The starting design was a 66-residue minibinder modelled against an alpha/beta fold hydrolase from Nocardia farcinica, possibly a single domain of it. Every structure and binding outcome described here was computed, and none was measured.

Target sequence: SLGGWIAIELALRGRASSVCALSPAGFWNPGGHGQTAAVRKLRRLGALTRATHRVQPLVFCSATIRRLAMRDIACHADRLTPAQALTAATDLVECAATEDLLATDEYISAVPDLPCPITLAWSGADAILPPEVNGRIARERLPQARFEILPGVGHVPMIDDPELVAATILATTGTAVPGPHRA

Starting binder: MSLMERLLELVLRKAKDNAEKNPDPLDLKSLKEDDGVRVYPLKTPDGPSHYALSSGWPAFFAVVRL

Predicted structure:
């Protein structure tokens, strides 16, 4: 999401020599469906999180409640411990960068020639930034980036398949030294 | 100043401060979670120049080589 957008922008400014971005934010038309749908879902999740804050330590003891409450960001949030789920919910509402992201009119423009290797590793079950919407825009804007679908994982793929995420990162780190647009 | 310019400056400053304050780039204890953006140096086969970037989640959303 935002971290992936930051990493891509670092690369575009010549401040990075390689990037592996996981379902990055910023691939939308400002005010378009790909942005407003994502913003609406994150605002609903934030509102639910704030409304239930005082009862979360108790209700997050239920694996079923964790899976249901976080289903837009993970397929298997039941795999989080209650403490991890509470931390994730707290981070969502207390992250100042999230508020700025929800209000932005900024986006990633088309870049035909990449200054370094960029891999776009897109979660196949991403309900916040769907690959068919935002992933399609990313492929159009960064045609030289490696685009791959991570099967069976939601917006936060580390929750659903941390081994797949680790393998993806290691594969892209090993291929970073030559420029990807030259190979 | 645009949102992205502020965030880029923040990430670059956190990476520089971590390197100067602690020459071991794998020492996560020196990172602070301000503004909701987290910068984690990674121990990778390519050495200490890789960083995981997180936007306030318990995990990261990018690995970047600076």
């Amino acid at each position: 999401s935002l971290g992936g957008w930051i990493a891509i922008e670092l690369a575009l400014r010549g401040r990075a020599s390689s990037v592996c971005a996981l379902s990055p934010a910023g691939f939308w038309n400002p005010g378009g469906h790909g942005q407003t749908a994502a913003v609406r879902k994150l605002r609903r999740l934030g509102a639910l999180t704030r409304a239930t804050h005082r009862v979360q330590p108790l209700v997050f003891c239920s694996a079923t409640i964790r899976r249901l409450a976080m289903r837009d960001i993970a397929c298997h949030a039941d795999r989080l411990t209650p403490a991890q789920a509470l931390t994730a919910a707290t981070d969502l509402v207390e992250c100042a960068a999230t508020e700025d992201l929800l209000a932005t009119d900024e986006y990633i423009s088309a870049v035909p020639d990449l200054p370094c290797p960029i891999t776009l590793a897109w979660s196949g079950a991403d309900a916040i930034l769907p690959p068919e919407v935002n992933g399609r825009i990313a492929r159009e804007r960064l045609p030289q980036a490696r685009f791959e679908i991570l099967p069976g994982v939601g917006h936060v793929p580390m929750i659903d398949d941390p081994e797949l995420v680790a393998a993806t990162i290691l594969a892209t780190t090993g291929t970073a030294v030559p420029g990807p647009h030259r190979a | 100043m645009s949102l992205m310019e502020r965030l880029l400056e923040l990430v670059l400053r956190k990476a520089k401060d971590n390197a100067e304050k602690n020459p071991d780039p794998l020492d996560l204890k020196s990172l602070k979670e301000d503004d909701g953006v987290r910068v984690y140096p990674l121990k990778t086969p390519d050495g200490p120049s890789h960083y995981a970037l997180s936007s306030g989640w318990p995990a990261f959303f990018a690995v970047v080589r600076l």

The binder's first helix lay along the target helix running from Leu2 to Arg13, while its third strand paired with the target strand from Ser17 to Leu22. Binder Trp57 and Phe60, in the loop before that strand, reached hydrophobic surface. Binder Arg6 and Arg38 formed salt bridges with target Asp100 and Asp91, respectively. Each trial mutated the best design so far, the incumbent, and was compared with it.

Trial 1, F60R, was predicted to be neutral, and the starting design stayed. Phe60 had rested on target Leu22 and Ile169, whereas arginine only grazed target Ser1, Leu2 and Gly3. A new contact between binder Pro58 and target Leu42 may have offset the lost packing.

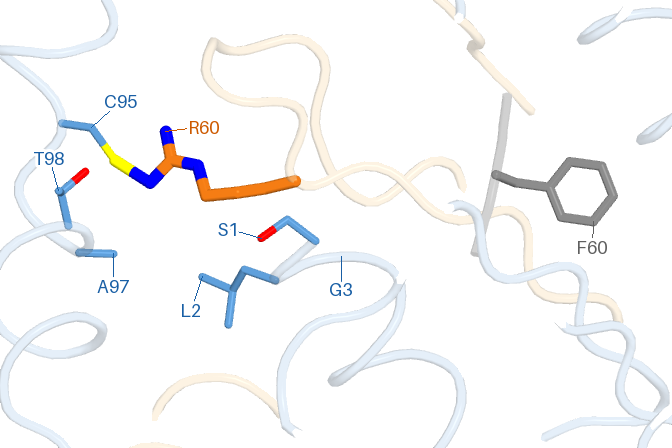
F60R near target Ser1, Leu2 and Gly3, with the old binder laid onto the new pose, the old side chain gray, the new one orange and target residues blue. These views use one predicted model apiece and draw its polar contacts as dashes; some don't hold up in repeat predictions, and the text doesn't count them.

Trial 2 combined S2G and L53D, which were predicted to be neutral and were not kept. Binder position 2 skimmed target Glu106 either way. Leu53 had covered target Gly3, Ile6 and Ala7, a nonpolar patch with little to offer a carboxylate, and aspartate found no stable partner. The pose shifted, bringing a possibly compensating salt bridge between binder Glu5 and target Arg13.

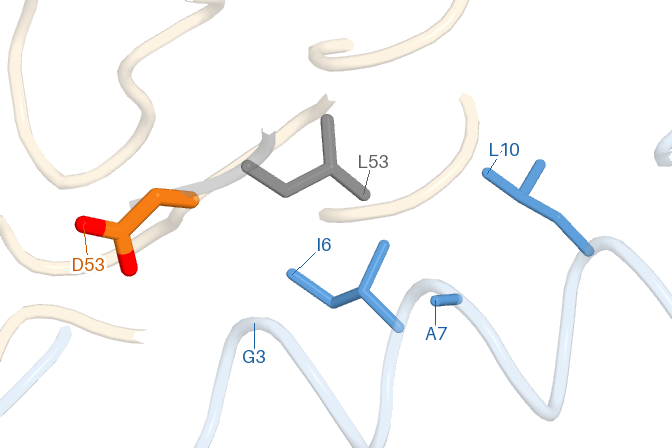
L53D beside target Gly3, Ile6, Ala7 and Leu10.

In trial 3, the design carrying L8V and L53I was predicted to bind more tightly and became the incumbent. The shorter Val8 gave up target Ile6 but retained Glu9, Leu10 and Arg13, while Ile53 covered the same patch as leucine. These beta-branched side chains may have fitted the target helix better, though neither mutation was tested alone.

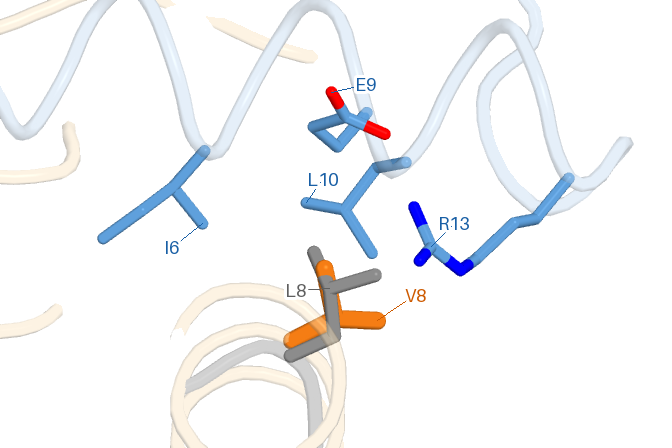
L8V against target Ile6, Glu9, Leu10 and Arg13.

Trial 4 paired F61Y with V64L and was predicted to be neutral, leaving the incumbent in place. Phe61 had touched target Leu22 and Met158, with a backbone hydrogen bond to Leu22. Tyr61 instead bonded to target Cys20 and leaned on Ile169, suggesting that the strand had slipped in register. Leu64 lost valine's contact with target Ala7 and only brushed Leu10, Arg15 and Ala16.

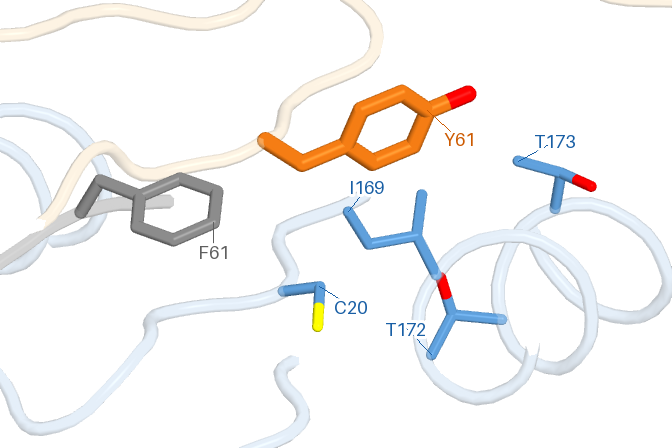
F61Y near target Cys20 and Ile169, with the old binder overlaid on the new pose.

T44L and P48R, in trial 5, were predicted to be beneficial and were carried forward. Thr44 had hardly reached target Thr175, whereas the longer, nonpolar Leu44 settled against Thr173. Neither proline nor arginine at binder position 48 held a steady contact. Binder Pro45 and Ala59 also gained target Thr175 and Val156, respectively. Either the added packing or a loop freed of one proline could have been responsible.

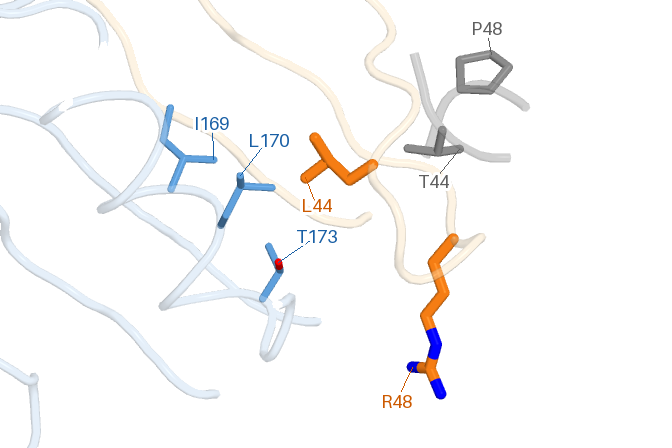
T44L and P48R near target Ile169, Leu170 and Thr173, with the old binder overlaid on the new pose.

Trial 6 introduced W57F, which was predicted to tighten binding and joined the incumbent. Tryptophan had by then only skirted target Ala88 and Asp91, but phenylalanine nestled against Ile73, Ala88 and Leu92. The smaller ring probably entered this hydrophobic site more easily, outweighing losses that included the contact of binder Ala59 with target Val156.

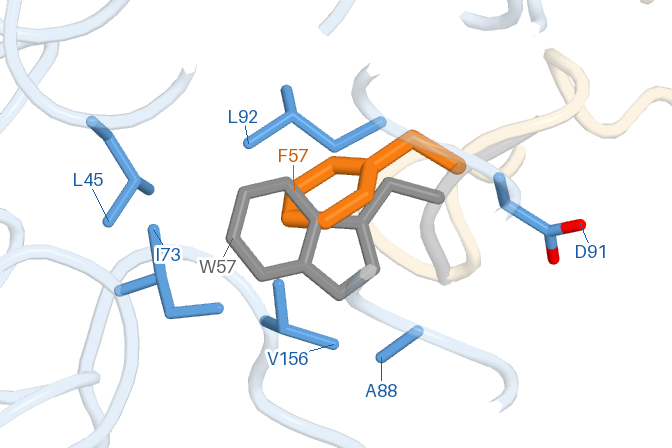
W57F among target Ile73, Ala88, Asp91 and Leu92.

With D46L in trial 7, the binder was predicted to bind much more weakly, and the mutation was dropped. Aspartate had lightly touched target Thr173 and Thr175, and leucine was just as marginal at Gly174. Binder Phe57 lost target Ala88, but these small changes did not explain so large an effect. Aspartate often stabilizes turns and may have supported the loop's shape.

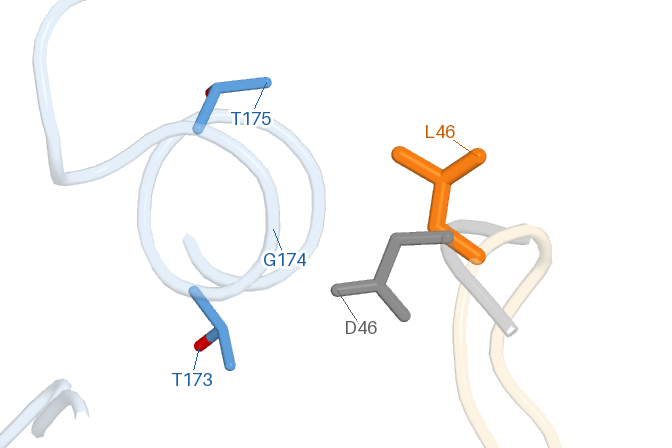
D46L beside target Thr173, Gly174 and Thr175.

Trial 8, M4W with L66Y, was predicted to be strongly deleterious and was discarded. Met4 had fitted against target Trp5, Ile6 and Glu9, with a backbone hydrogen bond to Glu106, and Leu66 had rested on target Ala16. The mutant could not be placed reliably, so its contacts were unknown. Aromatic bulk may have been too much for either site.

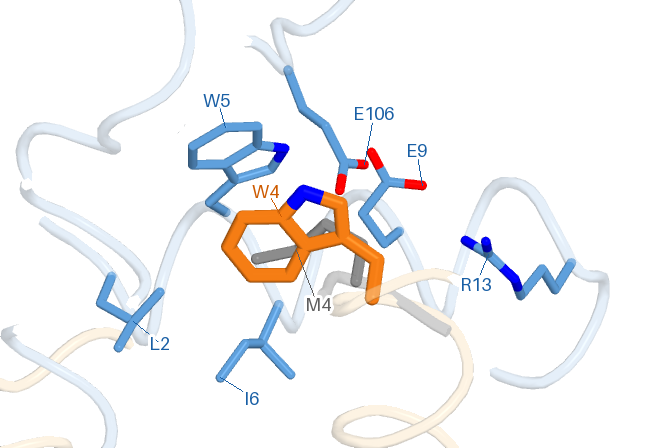
M4W near target Trp5, Ile6, Glu9 and Glu106.

In trial 9, A62V was predicted to be deleterious, so alanine stayed. Ala62 had made glancing contact with target Gly3, Gly4, Ala7, Cys20 and Ala21, and valine grazed Ala7 and Val19. The flanking binder residues, Phe61 and Val63, lost their backbone hydrogen bonds to target Leu22 and Cys20. A branched side chain in this confined spot probably pried the strands apart.

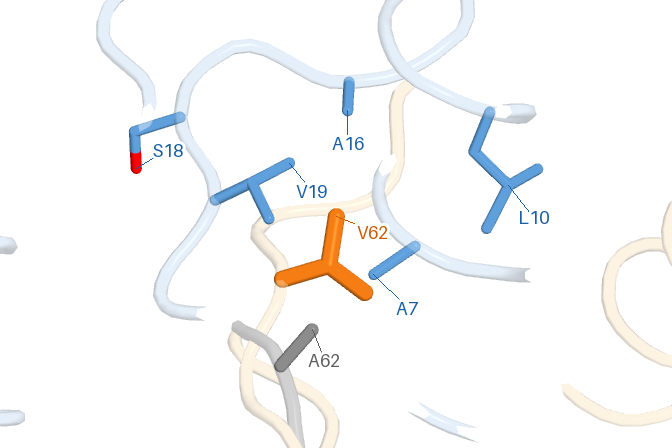
A62V near target Ala7 and Val19, with the old binder overlaid on the new pose.

F61S, in trial 10, was predicted to be beneficial and was adopted. Serine gave up the ring's packing against target Leu22 but preserved the backbone bond to it, and tucked against target Ser1 and Gly3. Binder Phe60 gained target Ile169, and binder Arg65 added hydrogen bonds to target Ser17. A small residue here may have let the whole strand seat better.

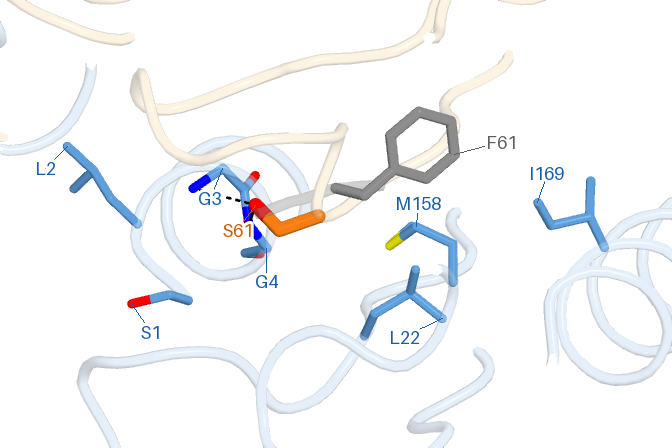
F61S among target Ser1, Gly3, Leu22 and Met158.

Trial 11 tested F57A, which was predicted to be neutral and was not retained. In this incumbent, Phe57 only brushed target Ala88 and Asp91, so there may have been little packing to lose. Alanine kept a faint contact with Asp91. Elsewhere, binder Arg38 lost its salt bridge and binder Asp46 gained target Thr173.

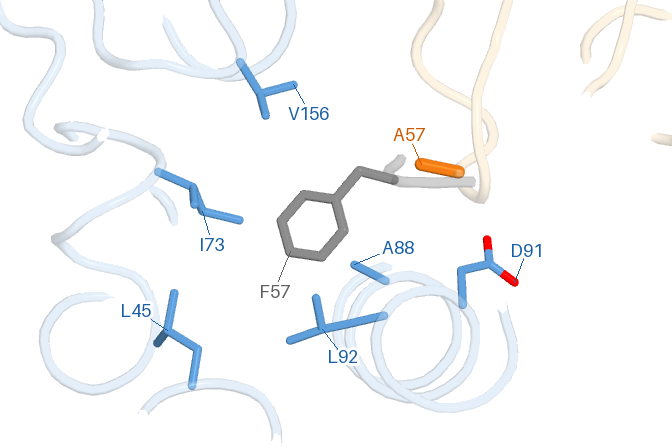
F57A near target Ala88, Asp91 and Leu92.

V11I and A59D together were predicted to weaken binding in trial 12 and were set aside. Binder position 11 stayed against target Ile6. Ala59 had sat snugly on target Val156 and Met158, which aspartate scarcely reached. A charge facing this hydrophobic surface seemed the likelier cause, although the pairing left that unproven.

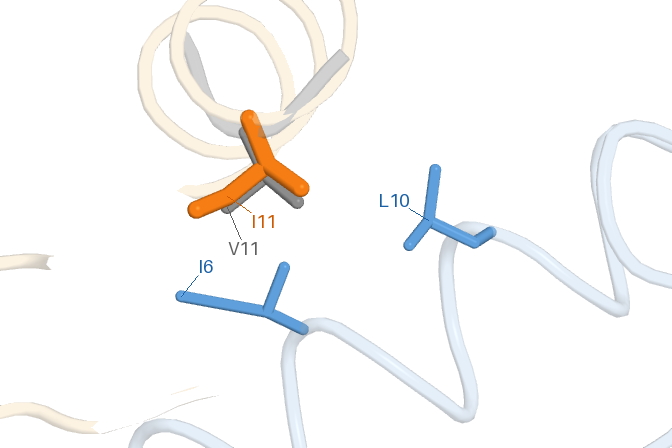
V11I beside target Ile6 and Leu10.

Trial 13 combined L7I and L66Y; the design was predicted to bind far more weakly, and the incumbent stood. Leu7 had spanned target Leu2 and Ile6, but isoleucine reached only Ile6. Binder position 66 moved from target Ala16 to Arg15, and the salt bridge from binder Arg6 to target Asp100 disappeared. The helix may have been unsettled, but the tyrosine could also have contributed.

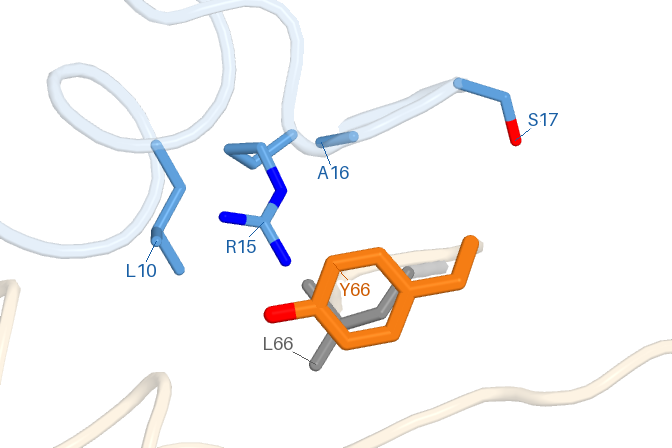
L66Y near target Leu10, Arg15, Ala16 and Ser17.

In trial 14, F57T was predicted to be neutral, and phenylalanine remained. Threonine grazed target Asp91, where the ring had grazed both Ala88 and Asp91. As with alanine, the result suggested that this incumbent depended little on the side chain at position 57.

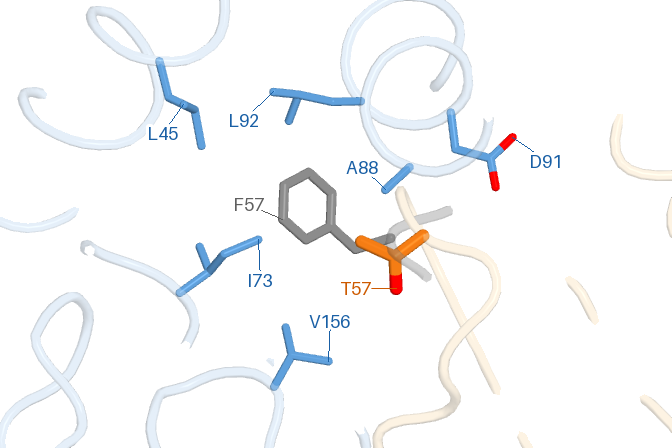
F57T beside target Ala88, Asp91 and Leu92.

V64L with L66D, in trial 15, was predicted to be strongly deleterious and was rejected. Binder position 64 left target Ala7 for Ser17 and Ser18, while Asp66 lost leucine's hold on target Ala16 and barely reached Ser17. Binder Ala62 now paired with target Cys20, and binder Ser61 lost its backbone bond to target Leu22, consistent with a change of register. V64L had been part of a neutral pair earlier, which cast suspicion on L66D without isolating it.

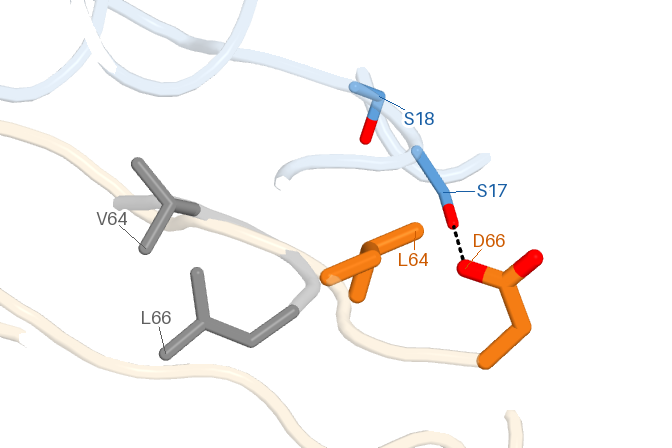
V64L and L66D near target Ser17 and Ser18, with the old binder overlaid on the new pose.

Trial 16, R65Q, was predicted to leave binding about the same and was not taken up. Glutamine preserved the backbone pairing with target Ser17 and Ser18, while the side-chain hydrogen bond moved from Ser17 to Ser18. Binder Val64 lost target Ala7. The backbone at position 65 appeared to matter more than the positive charge.

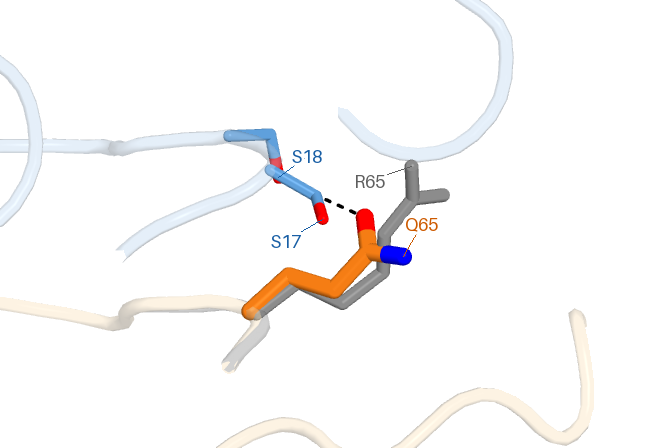
R65Q alongside target Ser17 and Ser18.

In trial 17, V63A was predicted to be beneficial and produced a new incumbent. Like valine, alanine paired with the backbone of target Cys20 and touched Ile169. Binder Arg65 lost a hydrogen bond to target Ser17, but binder Leu44 gained target Ile169 and Leu170, and binder Asp46 also reached Leu170. Trimming the side chain plausibly made room for that loop to close onto the target helix.

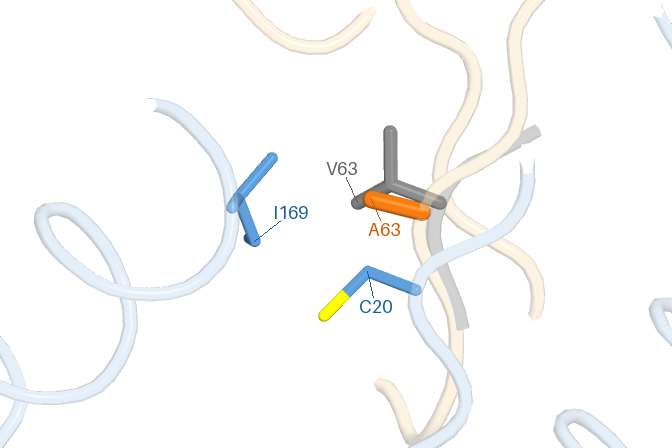
V63A beside target Cys20 and Ile169.

L3F and M4I, in trial 18, were predicted to weaken binding greatly and were not kept. Phe3 retained leucine's contact with target Asp100 and added Leu2 and Leu101, while Ile4 had the same partners as methionine. Farther away, binder Val8 lost target Arg13, and binder Asp46 lost a hydrogen bond to target Thr173. Other contacts were gained, however, and the changes did not readily account for the size of the drop.

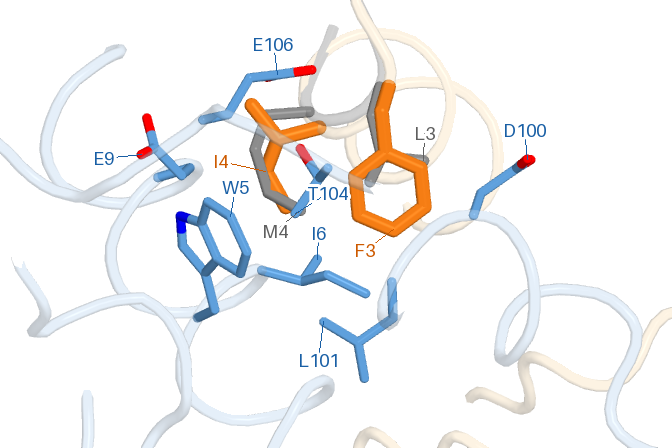
M4I and L3F among target Trp5, Ile6, Glu9, Asp100, Leu101 and Glu106.

The best design overall was the incumbent from trial 17, carrying L8V, T44L, P48R, L53I, W57F, F61S and V63A. It was predicted to bind far more tightly than the start, and its interface was modelled with confidence.

Final binder: MSLMERLVELVLRKAKDNAEKNPDPLDLKSLKEDDGVRVYPLKLPDGRSHYAISSGFPAFSAAVRL

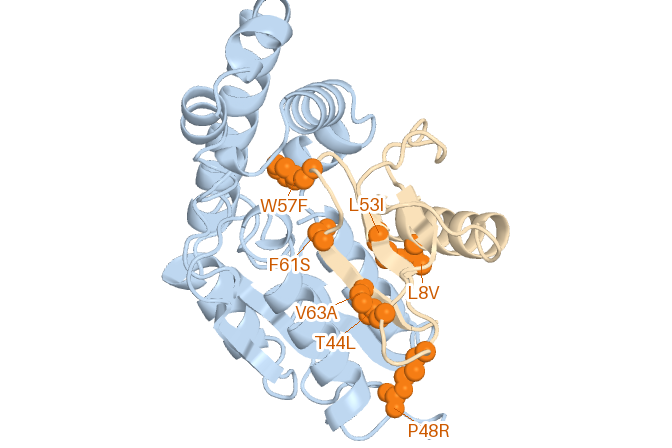
The final complex, with the target pale blue, the binder pale orange and the side chains that differ from the start as orange spheres.

Against this target, the predictions favored a binder strand whose residues 61, 63 and 65 paired with the backbone of target Leu22, Cys20, and Ser17 and Ser18, respectively. Small side chains suited it, namely Ser61, Ala62 and Ala63, followed by Val64 against target Ala7 and Val19. Position 65 accepted arginine or glutamine. Around the target's first helix, the favored surface was nonpolar and nonaromatic, made of binder Leu3, Met4, Leu7, Val8, Val11, Leu12 and Ile53. Binder Arg6 and Arg38 met the target's acidic Asp100 and Asp91.

In the loops, the predictions favored binder Leu44, Asp46 and Arg48 along the target stretch from Ile169 to Thr173, and a small, nonpolar Ala59 by target Met158. Binder Phe57 was preferred to tryptophan and ended up among target Leu42, Ile73, Leu92 and Val156, while binder Phe60 covered target Leu22, Met158, Val165 and Ile169, although both rings had been replaceable in earlier incumbents. The predictions argued against added bulk at binder position 62 and against leucine at 46. On evidence from paired mutations only, they also discouraged a negative charge at 59, aromatic or beta-branched replacements among positions 3, 4 and 7, and exchanging Leu66 for tyrosine or aspartate.